User: My target is a bacterial MPN domain-containing protein, possibly just one domain of it. Where does my minibinder sit?

Target: MGLTLDTQHQLAIENHAESTYPEECCGLLLGKHRGEVKTLLEVLPTPNNWDSEAADAYATVEGKPQGDYSRQRRFSIAPEVLLRAQKDARDRNLDIIGIYHSHPDHPAVPSEFDRAIAWQQYSYIIVAVEEGKACDFRSWSLDEHHQFQPEETIIIKG

Starting binder: MPFRVTRRELREAIEALPDYELEVEEEGDKAKFYVMADGRPIDLVGIADPDSDEVEVDPLLALLIR

Co-folded model of the target and the binder:
């Protein structure tokens, strides 16, 4: 079905994306599943941990070199950050329902790298930031063929 | 192109971390791999066929598995 969030969640993500420009920002989406619908309840910003170690690790995932990319074109969430967030979410009866990141000076459309590192269970919010200003906000999810499809998104206005 | 590693690679990576363990539940036609903290599952991180050494794993964990 899709992803439901409110305008404060959208603003938090866009502010993080703008403040991190010209690098990619990233973070976690905490919420709950209700059938086929995910409801975003909390945005958890995380540091972009992309470095040479990440590039080496993800070269294996995508099957090609990643060492020429910087944090302007790539993001990484440290596994320790992910695992701690999962533990804290469990204690609060929340799930990790997705990930967000930004595309500085590129469209809010998943790249082949984004697809290669995607996990079936997550929603993927991408924010396009053109010259420091958030200009597009889209959600994506993988279909059964490991291909991104636009995810229906409901933003509750305040 | 899901991210895949061996069962051994996944276990070694998770159990090298303090305070975390990997548990495998062989249910139905799949093996499910859970990260455990304080004796409780905190997330499902891998799925494999029961007879397979190859585990489909959350790619966010790729940095742990090298």
């Amino acid at each position: 079905m899709g992803l439901t969030l409110d305008t404060q969640h959208q603003l938090a993500i866009e502010n993080h994306a703008e403040s991190t420009y010209p690098e990619e920002c990233c973070g976690l989406l905490l919420g709950k599943h209700r059938g086929e619908v995910k409801t975003l309840l909390e945005v958890l910003p995380t540091p972009n941990n992309w470095d040479s170690e990440a590039a080496d690790a993800y070269a294996t995932v995508e099957g090609k070199p990643q060492g020429d990319y910087s944090r302007q074109r790539r993001f990484s969430i440290a596994p320790e950050v992910l695992l701690r967030a999962q533990k804290d979410a469990r204690d609060r009866n929340l799930d990790i329902i997705g990930i967000y990141h930004s595309h500085p000076d590129h469209p809010a459309v998943p790249s082949e790298f984004d697809r290669a590192i995607a996990w079936q269970q997550y929603s993927y919010i991408i924010v396009a930031v053109e010259e420091g200003k958030a200009c597009d906000f889209r959600s994506w999810s993988l279909d059964e063929h490991h291909q991104f499809q636009p995810e229906e998104t409901i933003i509750i206005k305040g | 192109m899901p991210f895949r590693v061996t069962r051994r690679e996944l276990r070694e990576a998770i159990e090298a971390l303090p305070d975390y363990e990997l548990e495998v539940e062989e249910e139905g036609d799949k093996a499910k791999f859970y990260v455990m903290a304080d004796g409780r599952p905190i997330d499902l991180v891998g799925i494999a066929d029961p007879d397979s050494d190859e585990v489909e794993v959350d790619p966010l964990l790729a940095l742990l598995i090298r």

Reply: It lies against the target helix bearing P79, L83 and K87, while its C-terminal loop reaches target Y58, I117 and W119. All structures and effects here are computed rather than measured, with each outcome resting on a structure prediction model's score for the interface.

User: What does V35A/A62S do?

Reply: Binder V35 rests against target L83, and binder A62 against target Y58. Predicted binding is reduced, so the start remains the current lead. The variant cannot be placed reliably, but both replacements plausibly weaken nonpolar contacts.

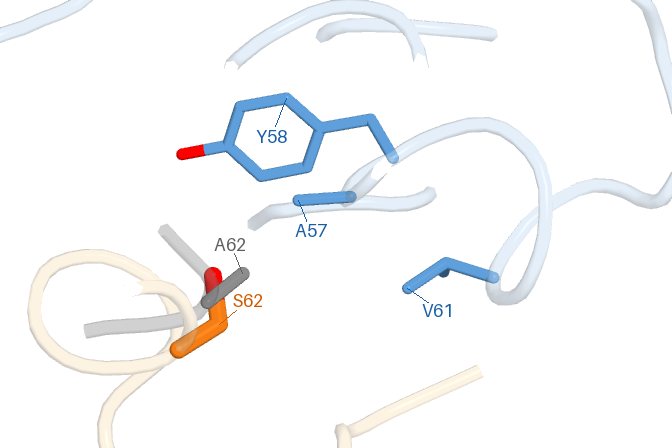
A62S beside target A57, Y58 and V61, with the old side chain gray, the new one orange and target residues blue. Only one of the repeated predictions is pictured each time, with dashes for its possible hydrogen bonds; the discussion ignores those that don't recur across predictions.

User: How about F3L/L17F/L64V?

Reply: Binder F3 meets target V61, binder L17 grazes target L83, and binder L64 covers target P79. This is expected to be a weaker binder. Its position is uncertain, leaving the cause unclear.

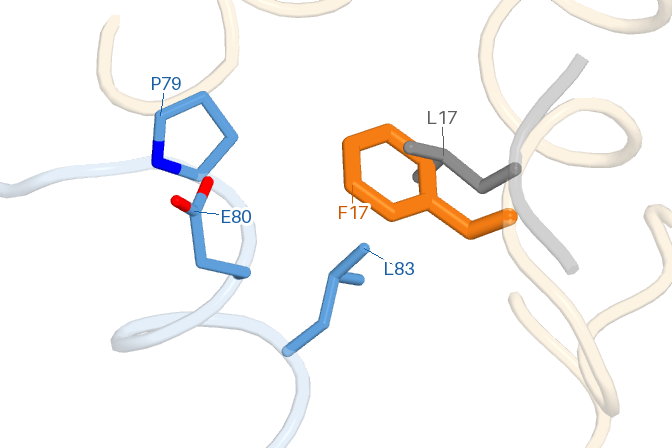
L17F near target P79, E80 and L83.

User: And M1T/L64V?

Reply: Binder M1 only brushes target R115, A116 and H146, while binder L64 contacts target P79. Predicted affinity falls, with no dependable placement. L64V is shared with the previous variant, hinting that valine is too short here, though it is never tested alone.

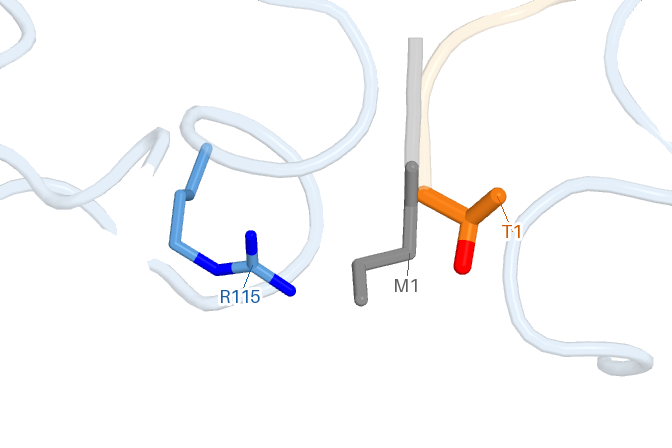
M1T near target R115.

User: What happens with D58N/L63E?

Reply: Binder D58 lies against target W119 and hydrogen-bonds to target Y122; binder L63 touches target E53, A57 and P79. Predicted binding is improved, making this the current lead.

Binder N58 keeps the aspartate's contacts without its charge. Binder E63 meets target A54, A57 and P79, despite the like charge of nearby target D51. Elsewhere, binder P41 gains a backbone hydrogen bond to target R90. Glutamate may suit this partly polar edge, but either replacement could be responsible.

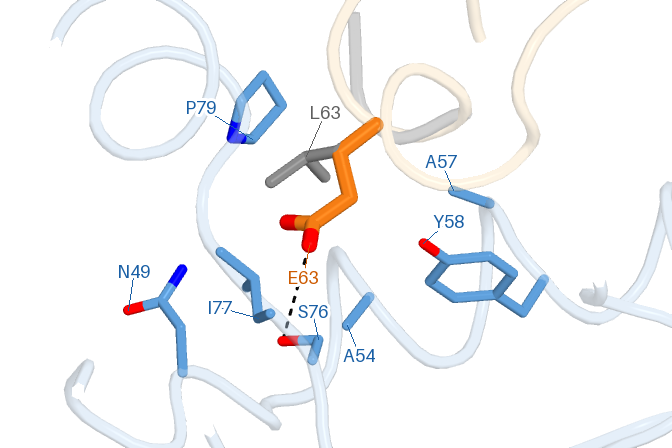
L63E among target N49, A54, A57, Y58, S76 and P79.

User: What about I42Y/P59L?

Reply: Binder I42, on a strand, nestles against target Q86, K87 and R90. Binder P59 contacts target I117, A118 and W119, and its backbone hydrogen-bonds to target Y58. Predicted affinity falls sharply. No reliable complex emerges; tyrosine may crowd the helix, or losing proline may loosen the loop.

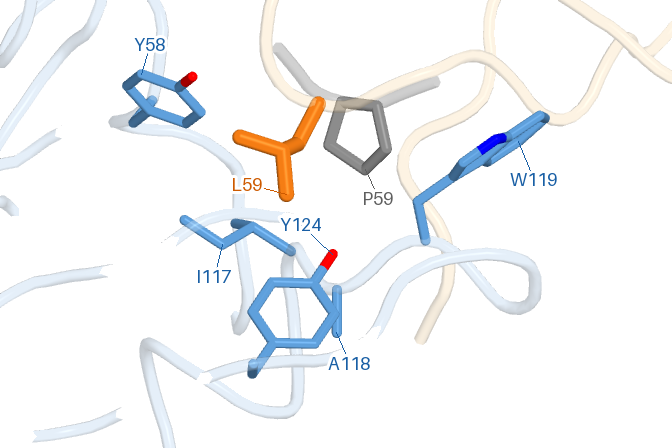
P59L beside target Y58, I117, A118, W119 and Y124.

User: And P2T/L60F/L61V?

Reply: Binder P2 skims target H146, while binder L60 and L61 both touch target L82. The variant is far inferior by the score. Its placement is unresolved, though reshaping adjacent leucines could spoil the loop's fit.

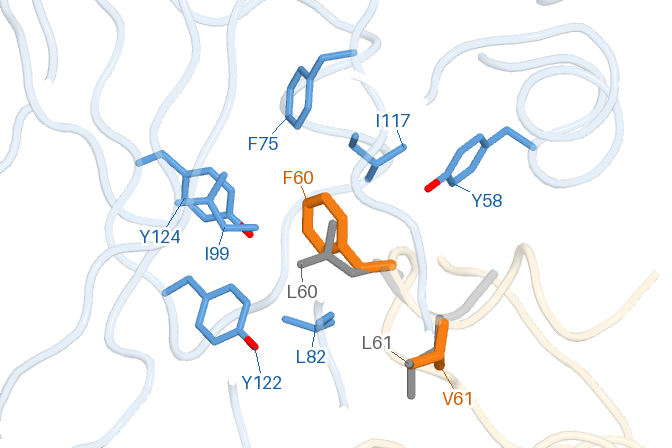
L60F/L61V among target F75, L82, I99, Y122 and Y124.

User: How does P41A/P59R/E63D fare?

Reply: Binder P41 and P59 make backbone hydrogen bonds to target R90 and Y58 respectively, and binder E63 lies along target A54, A57 and P79. Predicted binding is greatly reduced.

Binder A41 loses its bond. Binder R59 keeps its own but leaves target A118 and W119, and the shorter binder D63 no longer reaches target A54. These losses probably add up.

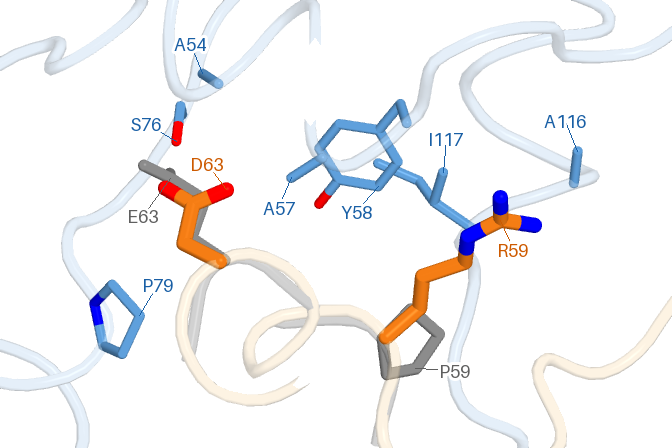
P59R/E63D near target A54, A57, Y58, P79 and I117.

User: What does D43A/V57Y do?

Reply: Both are strand positions: binder D43 touches and hydrogen-bonds to target Q86, and binder V57 grazes target W119. Predicted affinity rises, and this becomes the current lead.

Binder A43 still touches target Q86 without the bond, and binder Y57 remains peripheral. Binder F3 gains target Y58 and I117, while binder P59 loses target A118. Stripping water from the aspartate may have cost more than its bond repaid, although the replacements are not separated.

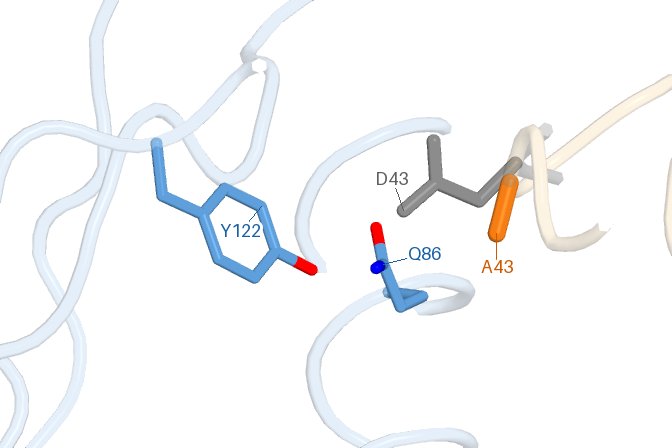
D43A beside target Q86 and Y122.

User: And Y57V/N58M?

Reply: Binder Y57 brushes target W119; binder N58 rests on that tryptophan and bonds to target Y122. Predicted binding is essentially unchanged, so the current lead stays.

Binder M58 keeps the tryptophan contact but lacks the bond. Binder L60 gains target I99, while binder F3 loses its recent gains. Nonpolar packing may offset the missing bond.

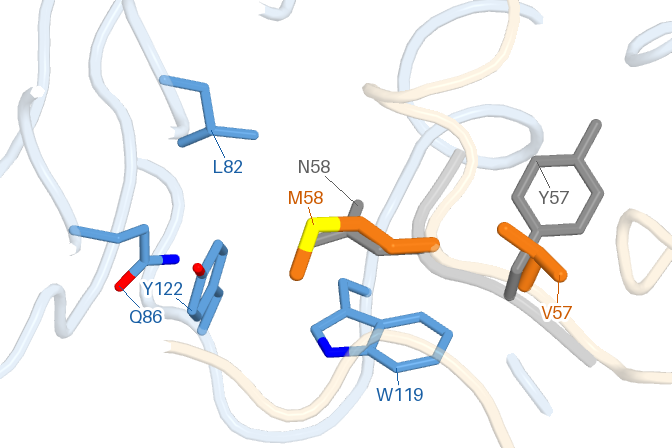
Y57V/N58M near target L82, Q86, W119 and Y122.

User: What about G46D/E63M/R66Q?

Reply: Binder G46 has no persistent target contact, and binder R66 skims target A57. Binder E63 now hydrogen-bonds to target S76 and the backbone of target A54. This is expected to be a much weaker binder. Its position is uncertain, but methionine cannot reproduce those bonds, and aspartate might disturb the glycine's strand.

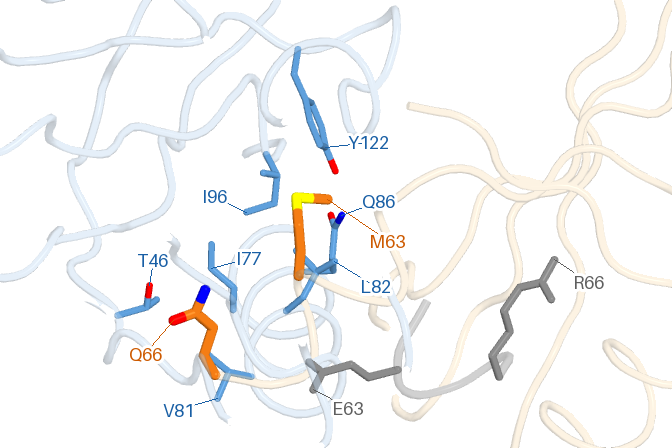
E63M/R66Q, with the variant laid onto the earlier design's pose and target T46, I77, V81, L82 and Q86 drawn.

User: How about Y57V/N58Q?

Reply: Again, binder Y57 and N58 adjoin target W119, with the asparagine bonded to target Y122. The variant is inferior by the score.

Binder Q58 preserves both interactions and binder L60 gains target I99, so contacts do not explain the drop. Since Y57V/N58M differs only at binder position 58, methionine appears better tolerated there than glutamine.

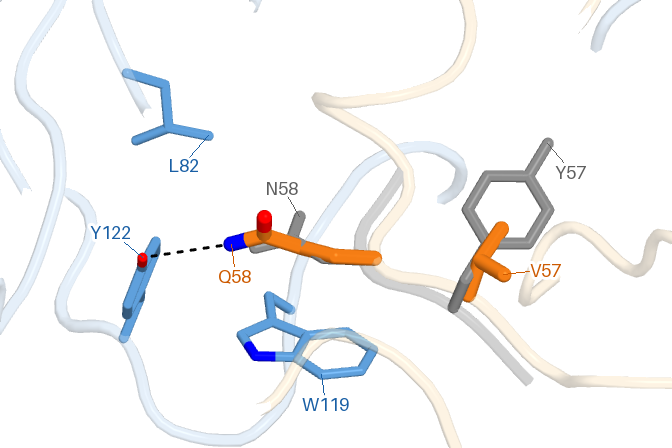
Y57V/N58Q beside target L82, W119 and Y122.

User: And F3L/P59R/L64F?

Reply: Binder F3 touches target Y58, V61 and I117; binder P59 meets target Y58, I117 and W119; binder L64 covers target P79. Predicted affinity falls steeply, and the binder cannot be placed with confidence. Every variant lacking binder P59 has fared badly, suggesting that its rigid ring matters, though other replacements always accompany its loss.

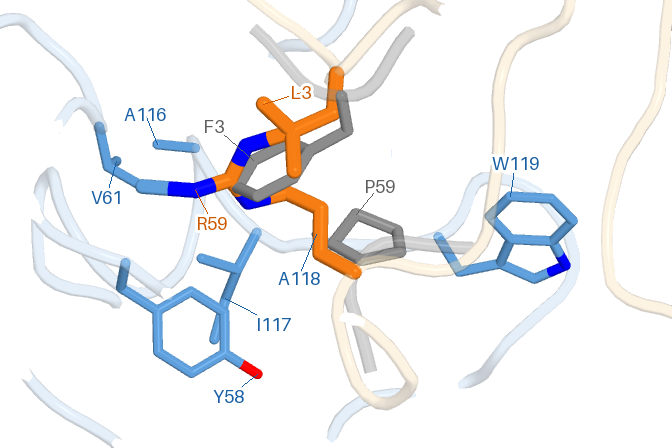
F3L/P59R among target Y58, V61, I117 and W119.

User: What does L44I/Y57L/L64F do?

Reply: Binder L44 and Y57 lightly touch target W119, and binder L64 sits on target P79. Predicted binding is much reduced.

Binder I44 loses contact, binder L57 stays marginal, and binder F64 spreads across target P79, E80 and L83. Binder R40 also approaches the like-charged target R90. The bulky ring may distort the fit even while touching more of the helix.

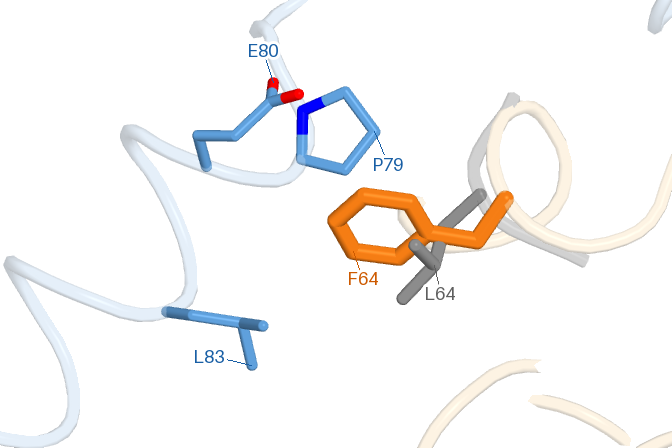
L64F against target P79, E80 and L83.

User: How does A62Q/R66Y fare?

Reply: Binder A62 contacts target Y58, and binder R66 grazes target A57. Predicted affinity holds about level, and the current lead is kept.

Binder Q62 bonds to the backbone of target A57, and binder Y66 lies against target D56, A57 and T60. However, binder E63 loses target A57, and binder R40 nears target R90, so gains and losses may cancel.

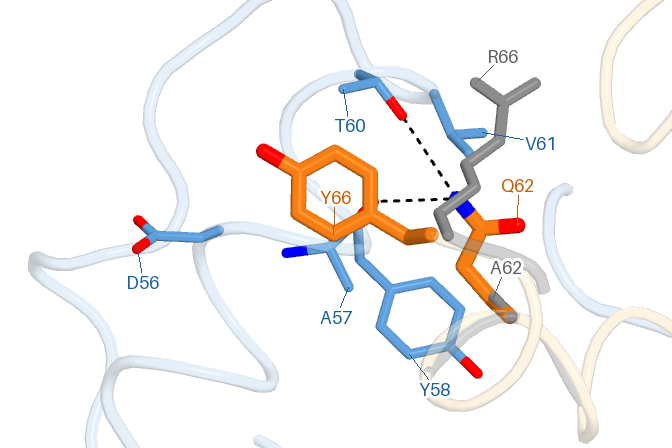
A62Q/R66Y beside target D56, A57, Y58, T60 and V61.

User: What about D49G/L60H/I65F?

Reply: Binder L60 touches target L82, while binder loop residues D49 and I65 make no lasting target contact. The variant is superior by the score and becomes the current lead.

Binder H60 settles among target I99, I117 and Y122, hydrogen-bonding to target Y124 and the backbone of target I117. Binder P59 regains target A118. Histidine probably helps by satisfying polar groups in an otherwise greasy pocket. Binder G49 and F65 stay off the target but could contribute indirectly.

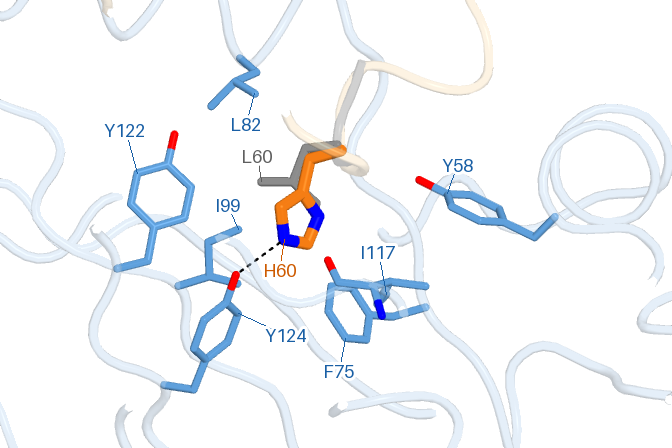
L60H among target L82, I99, I117, Y122 and Y124.

User: And V35I/H60F/E63D?

Reply: Binder V35 touches target L83, binder H60 bonds to target I117 and Y124, and binder E63 to the backbone of target A54. A much weaker binder is expected.

Binder I35 keeps its contact. Binder F60 meets target F75, I99, Y122 and Y124 but cannot make histidine's bonds. Binder D63 loses target A54 and A57 and approaches the negative target E53. Lost hydrogen bonds and charge repulsion are plausible causes.

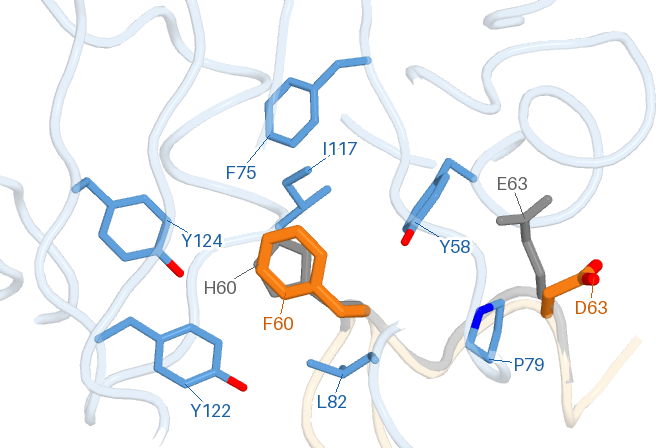
H60F/E63D near target F75, P79, I117, Y122 and Y124.

User: Which design is best overall, and what does this target want?

Reply: The best carries D43A/D49G/V57Y/D58N/L60H/L63E/I65F. It is far superior to the start by the score, with a confidently predicted interface.

Final binder: MPFRVTRRELREAIEALPDYELEVEEEGDKAKFYVMADGRPIALVGIAGPDSDEVEYNPHLAELFR

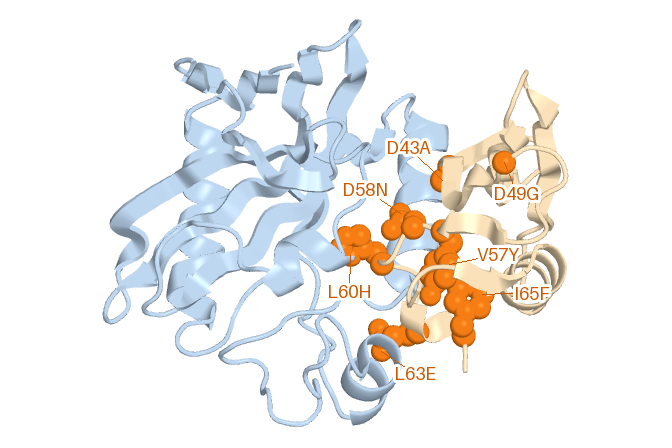
The final complex, with the target pale blue, the binder pale orange and side chains differing from the start as orange spheres.

The predictions favor a binder loop combining close packing with well-placed hydrogen bonds. That means proline at 59 against target I117 and W119, a hydrogen-bonding ring such as histidine at 60 near target Y124, and glutamate at 63, long enough to reach target A54. Neutral asparagine or methionine suits binder position 58, and leucine at 64 suits target P79.

Around that loop, they favor aromatic binder F3 against target Y58 and V61, nonpolar binder V35, I42 and A43 along the helix, and a salt bridge from binder D38 to target K87.

They disfavor variants that lose binder P59, shorten binder E63 to aspartate, or carry glutamine at 58, phenylalanine at 60, or valine or phenylalanine at 64. Most of these preferences are inferred from combined replacements, and extra contacts alone do not ensure better predicted binding.